Student: The target is a GNAT family N-acetyltransferase from Ruoffia.

Target sequence: MSIRLATQSDFDIIMDNYRVMTEYPGQVEAGAGWVLGIYPDETMIQEAINLKQYYVFELEDKICGGMIINEAYTEGYEKVSWQIQADEGEFISIHALGVMPNARGKGIAKALVQFAQAYGNKRNYKAIRIDVYGVNRAGKKLYPATGFVLVDTIELYYEDTGLAEYLMYEYII

Starting binder: RYESNVAARAVEEFAEAVEENPISEELLQDLKNLLSVMDNMVERSKKKAGESEKGLEKYREFVAIRERAREILELVEEIRQ

A model of the two together, with the target as the first chain:
């Protein structure tokens, strides 16, 4: 079991995994709300790999999950009453965190979040800040279980979900 | 999504890697890939800038970040001579 940076050779597998995740039954009603081609798209993933920001989880030489870690955030984060003061460049976020349906129930998502927490600590970031689509059941369990605090619920617009309520979580490093 | 601050951080991490590690074919290829990403980001920001002051400011930020990445690649290529 290991988490490592993705390389270019992983690109096709990563994109096929997102296709499987987005086509899995129940994603519309209770999942992340992703629509392949809108989010995550090929440009986003290719750029994350080339910027050394995409991490994959390998189990028995198969990529079973992954995520992007970087400083990107969306408009609306400024309105949130975060627990601590952290300026642009002082906090990170996790994007496109996904686990293959056939690999769920093995603690992979928790391991990915814990990796991001260690990543932020090593680099002296002050916090991890994320938004979770309000219908995302897995996300609503994952982040409190890994020590994130729900600090707000706000409306955000994303092309794939439209205008919707998002849960704003913060982890203090 | 990919704001200039994200690109700037990535470029500085490459600069650190160049200073802290032996120059390898992998690192050289990674730098070429970085420049390809920066070219795409610069073109995208130019297209979106129009005549707005804010858009032109963002475009100039990406151009400066690309120049930094190019400087790093040129340094690596010089060392390998």
């Amino acid at each position: 079991m290991s988490i490592r940076l993705a390389t270019q050779s992983d690109f096709d597998i990563i994109m096929d995994n997102y296709r499987v995740m987005t086509e899995y039954p129940g994603q519309v009603e209770a999942g992340a709300g992703w629509v392949l081609g809108i989010y995550p798209d090929e440009t986003m993933i290719q750029e994350a790999i080339n910027l050394k920001q995409y991490y994959v989880f390998e189990l028995e030489d198969k990529i079973c999950g992954g995520m992007i870690i970087n400083e990107a955030y969306t408009e609306g984060y400024e309105k949130v009453s975060w627990q601590i003061q952290a300026d642009e460049g002082e906090f990170i976020s996790i994007h496109a965190l996904g686990v293959m349906p056939n690999a769920r129930g093995k603690g992979i998502a928790k391991a990915l979040v814990q990796f991001a927490q260690a990543y932020g600590n090593k680099r002296n970031y002050k916090a991890i800040r994320i938004d979770v689509y309000g219908v995302n059941r897995a996300g609503k369990k994952l982040y409190p279980a890994t020590g994130f605090v729900l600090v707000d619920t706000i409306e955000l617009y994303y092309e794939d979900t439209g205008l919707a309520e998002y849960l704003m979580y913060e982890y203090i490093i | 999504r990919y704001e200039s601050n994200v690109a700037a951080r990535a470029v500085e991490e490459f600069a650190e890697a160049v200073e802290e590690n032996p120059i390898s074919e992998e690192l050289l290829q990674d730098l070429k890939n970085l420049l390809s990403v920066m070219d795409n980001m610069v073109e995208r920001s130019k297209k979106k800038a129009g005549e707005s002051e804010k858009g032109l400011e963002k475009y100039r930020e990406f151009v400066a970040i690309r120049e930094r990445a190019r400087e790093i690649l040129e340094l690596v290529e010089e060392i390998r001579q």

Tutor: All structures and outcomes here are model predictions, and none has been measured in an experiment.

Student: What does the binder swap Phe14→Leu do?

Tutor: Predicted binding is reduced. Phe14, in the binder's first helix, rests against Lys52 in a target loop, whereas leucine finds no lasting partner. Binder Asp30 now leans on Lys52, but binder Ala10 loses target Leu51. The broad ring probably covers the lysine's carbon chain better than leucine can.

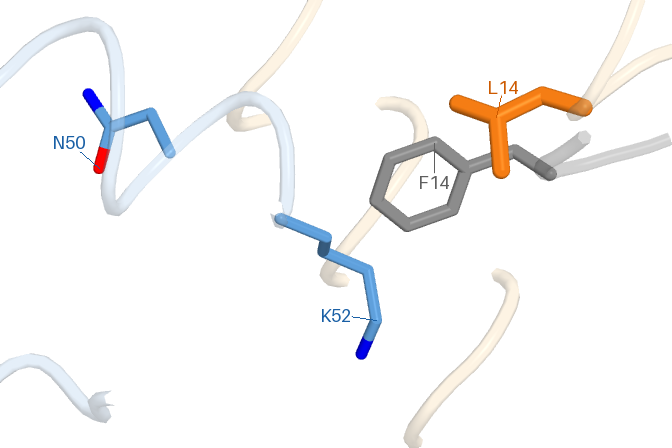
Phe14→Leu beside target Asn50 and Lys52, with the old side chain gray, the new one orange and target residues blue. The close-ups each come from a single predicted structure, whose polar contacts are dashed; the text follows the consensus of the predictions, so the two can differ.

Student: And Glu3→Ala, in the binder's opening loop?

Tutor: Computed binding is essentially unchanged. Neither side chain keeps up a contact with the target, so removing the charge seems to cost little. Glu3 stays.

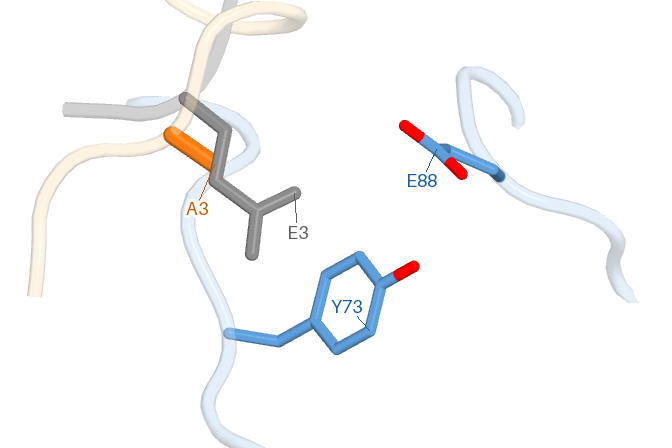
Glu3→Ala with target Tyr73 and Glu88.

Student: How about Glu13→Gln in the first helix?

Tutor: The calculation disfavors it. Glu13 grazes target Tyr119 and Arg123, while glutamine only brushes target Tyr125. Binder Arg1 gains contact with target Tyr39 and a salt bridge to target Asp160, but binder Ala10 and Phe14 lose target Leu51 and Lys52. A negative charge near Arg123 may help seat the helix.

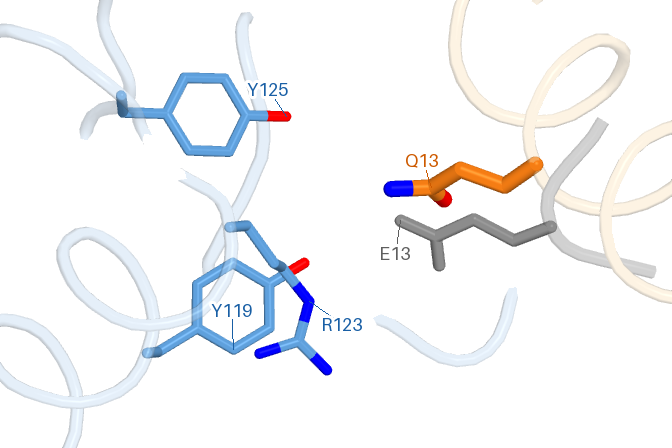
Glu13→Gln with target Tyr119, Arg123 and Tyr125.

Student: What happens with Asn5→Tyr, also in that helix?

Tutor: It is predicted to destabilize the complex. Asn5 hydrogen-bonds to Glu88 in a target loop. Tyrosine instead bonds to target Glu71 and the backbone of Gly89, and lies against both and Glu88. Binder Asp30 gains packing on target Lys52, while binder Val6 loses target Asn70. The new contacts look attractive, but the long ring may crowd its neighbor out of place.

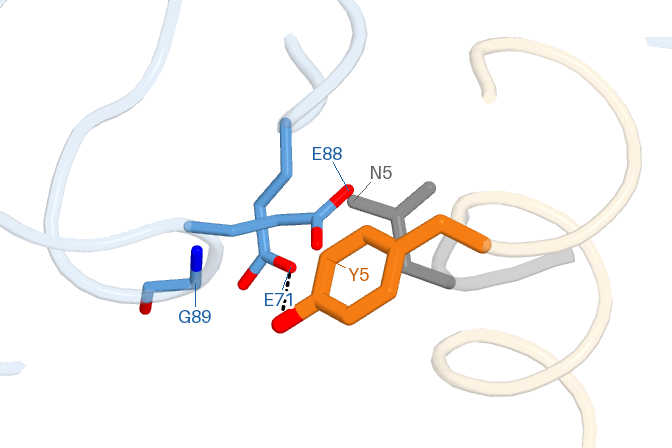
Asn5→Tyr with target Glu71, Glu88 and Gly89.

Student: What about Arg44→His, in the binder's second helix?

Tutor: Computed binding goes down sharply. Arg44 forms a salt bridge with Glu47 on a target helix, and with histidine the binder cannot be placed reliably. Histidine is shorter and mostly uncharged, so it probably cannot replace that pairing.

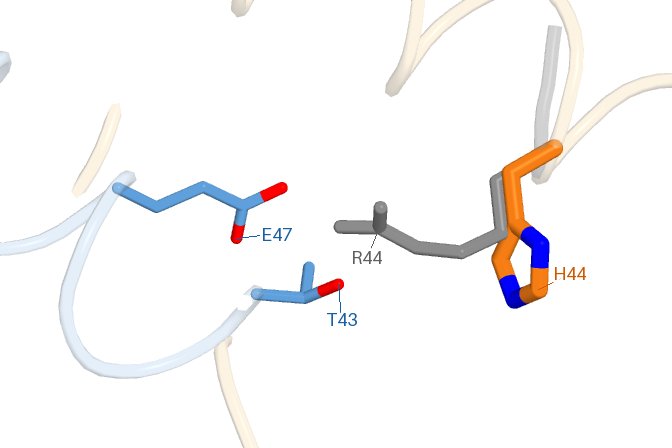
Arg44→His overlaid on the earlier pose, with target Thr43 and Glu47.

Student: And Arg1→Ile, at the start of the binder?

Tutor: Predicted binding is improved, making this the running best. Both side chains only skim target Ala72, and the contact gained is elsewhere, binder Asp30 against target Lys52. That also appears in disfavored variants, so the contacts do not explain the gain.

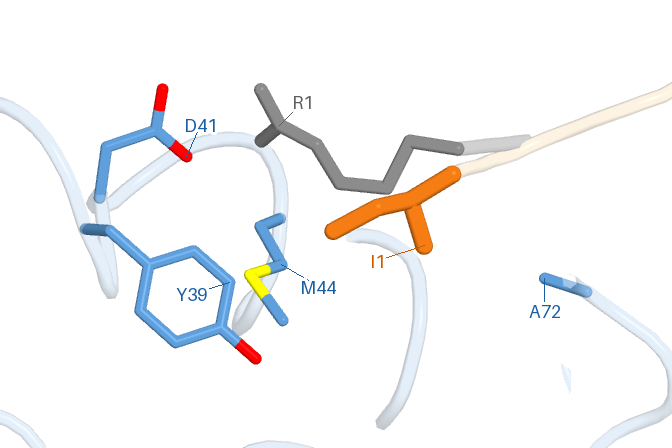
Arg1→Ile with target Tyr39, Asp41, Met44 and Ala72.

Student: With Ile1 carried forward, how does Ser4→Phe fare?

Tutor: Computed binding goes down. Neither residue at this first-helix position holds a target contact, yet the pose shifts. Binder Tyr2 gains a backbone hydrogen bond with target Tyr73 and meets Thr74 and Glu75. Meanwhile binder Asn5 loses its bond to target Glu88, and binder Arg9 and Ala10 lose their packing on target Glu71 and Leu51. The added bulk may unsettle the helix indirectly.

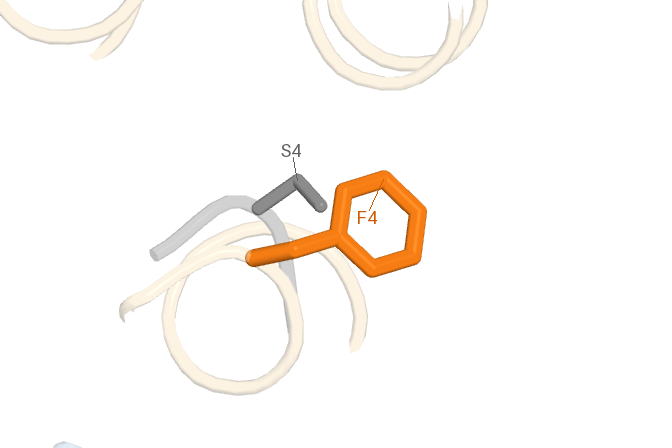
Ser4→Phe, with no target residue near enough to draw.

Student: What does Asn33→Leu do in the second helix?

Tutor: It is strongly disfavored by the calculation. Asn33 sits against Asn50 on a target helix, and the leucine variant yields no dependable binding arrangement. The two side chains are similar in size, which suggests that the polar amide matters beside this polar partner.

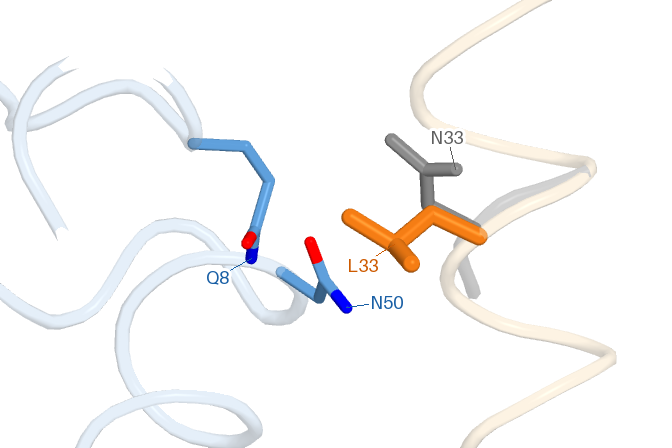
Asn33→Leu overlaid on the earlier pose, with target Gln8 and Asn50.

Student: And Tyr2→Phe, in the opening loop?

Tutor: This swap is predicted to stabilize the complex, and it joins Ile1 in the running best. Tyr2 only lightly touches target Met44, Glu47, Ala48, Gln53, Ile68 and Asn70. Phe2 lies against target Tyr73 and Thr74, and its backbone hydrogen-bonds with that of Tyr73. Binder Asn5 gains a bond to the backbone of target Glu71, though binder Glu13 loses a salt bridge with target Arg123. Dropping the hydroxyl may let the loop settle more comfortably.

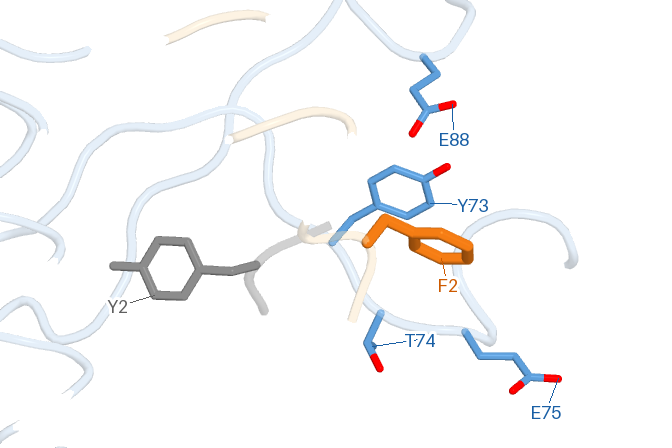
Tyr2→Phe with the old binder overlaid on the new pose, beside target Tyr73, Thr74, Glu75 and Glu88.

Student: What comes of Ile1→His on that design?

Tutor: Predicted binding is greatly reduced. Ile1 just grazes target Tyr73 and Thr74, yet with histidine no trustworthy pose emerges. Such light contacts do not account for so large a drop.

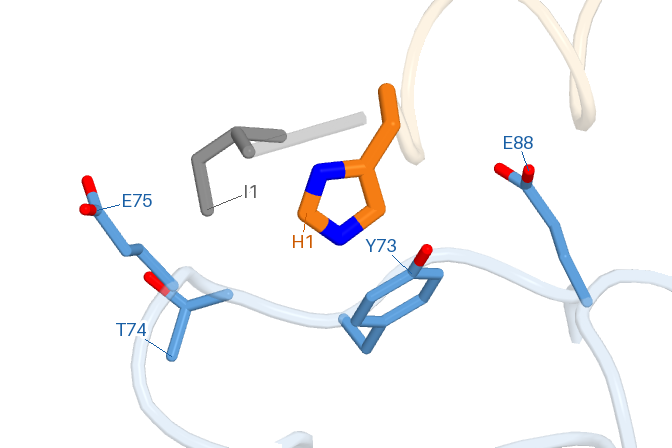
Ile1→His overlaid on the earlier pose, with target Tyr73, Thr74, Glu75 and Glu88.

Student: How about Val37→Ala in the second helix?

Tutor: Computed binding falls steeply. Val37 nestles against target Glu47, Asn50 and Leu51, all on one helix, and with alanine the binder's placement becomes uncertain. Removing valine's methyl groups probably leaves a gap where the two helices meet.

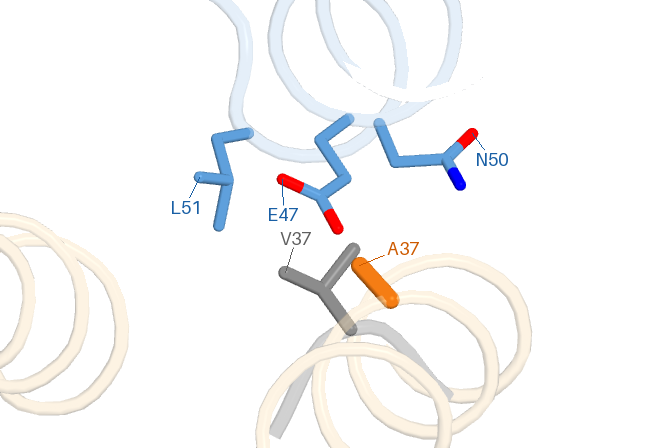
Val37→Ala with target Glu47, Asn50 and Leu51.

Student: And Ile1→Lys?

Tutor: Predicted binding is about unchanged, so Ile1 stays. Lysine gives up the light touch on target Tyr73 and Thr74, and binder Phe2 and Asn5 lose their bonds to the backbone of target Tyr73 and Glu71. Those bonds seem dispensable here. Since lysine does about as well as isoleucine, a simple need for a hydrophobic side chain cannot explain position 1.

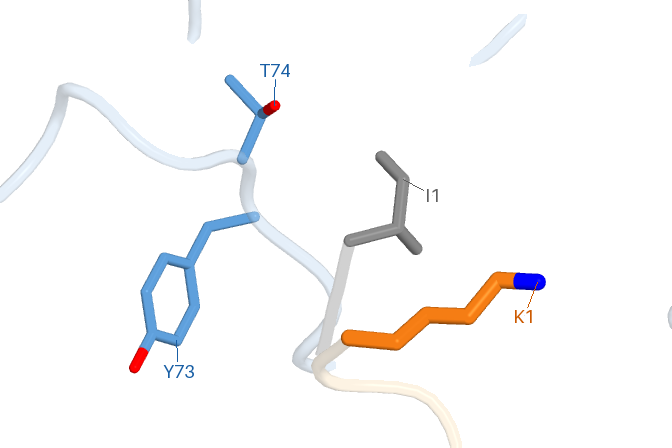
Ile1→Lys with target Tyr73 and Thr74.

Student: What does Ser4→Phe do now that Phe2 is present?

Tutor: It is predicted to destabilize the complex severely. Position 4 again has no lasting target contact. Binder Phe2 reaches target Glu75, but binder Asn5 loses its bond to the backbone of target Glu71, and binder Arg9 and Phe14 lose their packing on target Glu71 and Lys52. In both backgrounds, the large ring appears to disturb contacts along the first helix.

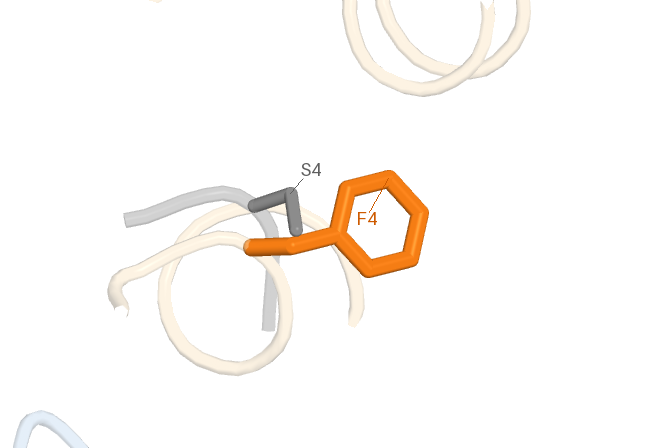
Ser4→Phe in the Phe2 design, with no target residue near enough to draw.

Student: What about Val6→Thr in the first helix?

Tutor: The calculation disfavors it heavily. Val6 rests on Ala72 in a target loop. Threonine instead hydrogen-bonds to target Gln53 and leans on Glu71, while binder Asn5 loses its bond to the Glu71 backbone. The shapes are nearly identical, so the likely problem is a hydroxyl where a methyl fits better, even though that hydroxyl finds a partner.

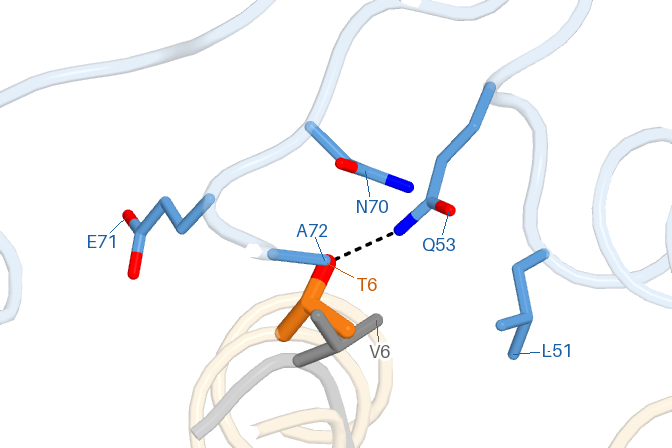
Val6→Thr with target Leu51, Gln53, Asn70, Glu71 and Ala72.

Student: And Asn5→His?

Tutor: Computed binding goes up, and this becomes the running best. Asn5 bonds to target Glu88 and the Glu71 backbone, and packs against Glu88. Histidine keeps the backbone bond and that packing, gives up the Glu88 bond, and adds packing against target Glu71 and Tyr73. Binder Phe2 loses its backbone bond with Tyr73. A compact polar ring may fit between these loops better than tyrosine, although tyrosine is tried in a different background.

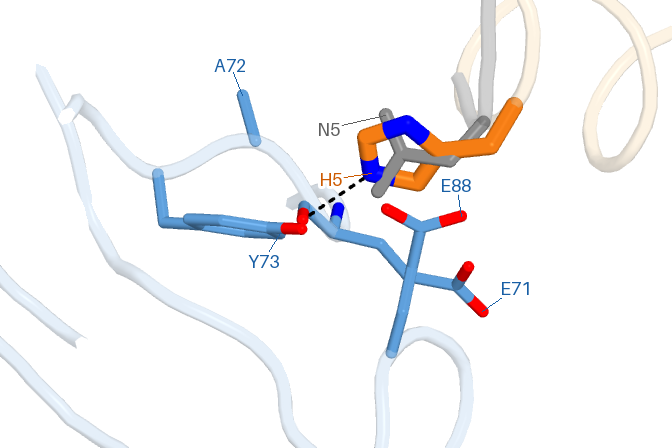
Asn5→His with target Glu71, Ala72, Tyr73 and Glu88.

Student: Which design is best overall?

Tutor: The one carrying Arg1→Ile + Tyr2→Phe + Asn5→His. Its predicted binding is greatly improved over the start, and its interface is modelled with confidence.

Final binder: IFESHVAARAVEEFAEAVEENPISEELLQDLKNLLSVMDNMVERSKKKAGESEKGLEKYREFVAIRERAREILELVEEIRQ

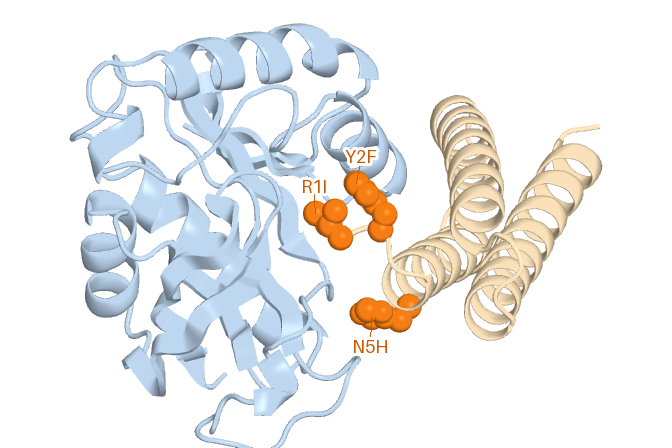
The whole final complex, with the target pale blue, the binder pale orange and the changed side chains as orange spheres.

Student: So what does this target want from a binder?

Tutor: The predictions favor a binder whose two helices combine close packing with complementary charges. On the second helix, they favor Val37 against target Glu47, Asn50 and Leu51, polar Asn33 beside target Asn50, and long, positive Arg44 paired with target Glu47. Binder Asp30 also forms a salt bridge with target Lys52, though no trial changes it.

On the first helix, they favor a small polar ring at position 5, among target Glu71, Tyr73 and Glu88, and nonpolar Val6 against target Asn70, Glu71 and Ala72. Acidic Glu13 pairs with target Arg123, and aromatic Phe14 covers target Lys52. Binder Arg9 pairs with target Glu71 and binder Ala10 meets target Leu51, both without a direct test.

In the opening loop, Ile1 and Phe2 are favored, but their partners vary between models. In the final one, Ile1 meets target Met44, Ile68, Ala72 and His95, and Phe2 meets target Met44 and Glu47. Lysine is tolerated at binder position 1, as is alanine at 3.

The predictions argue most strongly against histidine at binder position 1 or 44, phenylalanine at 4, threonine at 6, leucine at 33 and alanine at 37. They also disfavor tyrosine at 5, glutamine at 13 and leucine at 14. A new hydrogen bond is no guarantee of better computed binding, particularly when existing packing is lost along with the swap.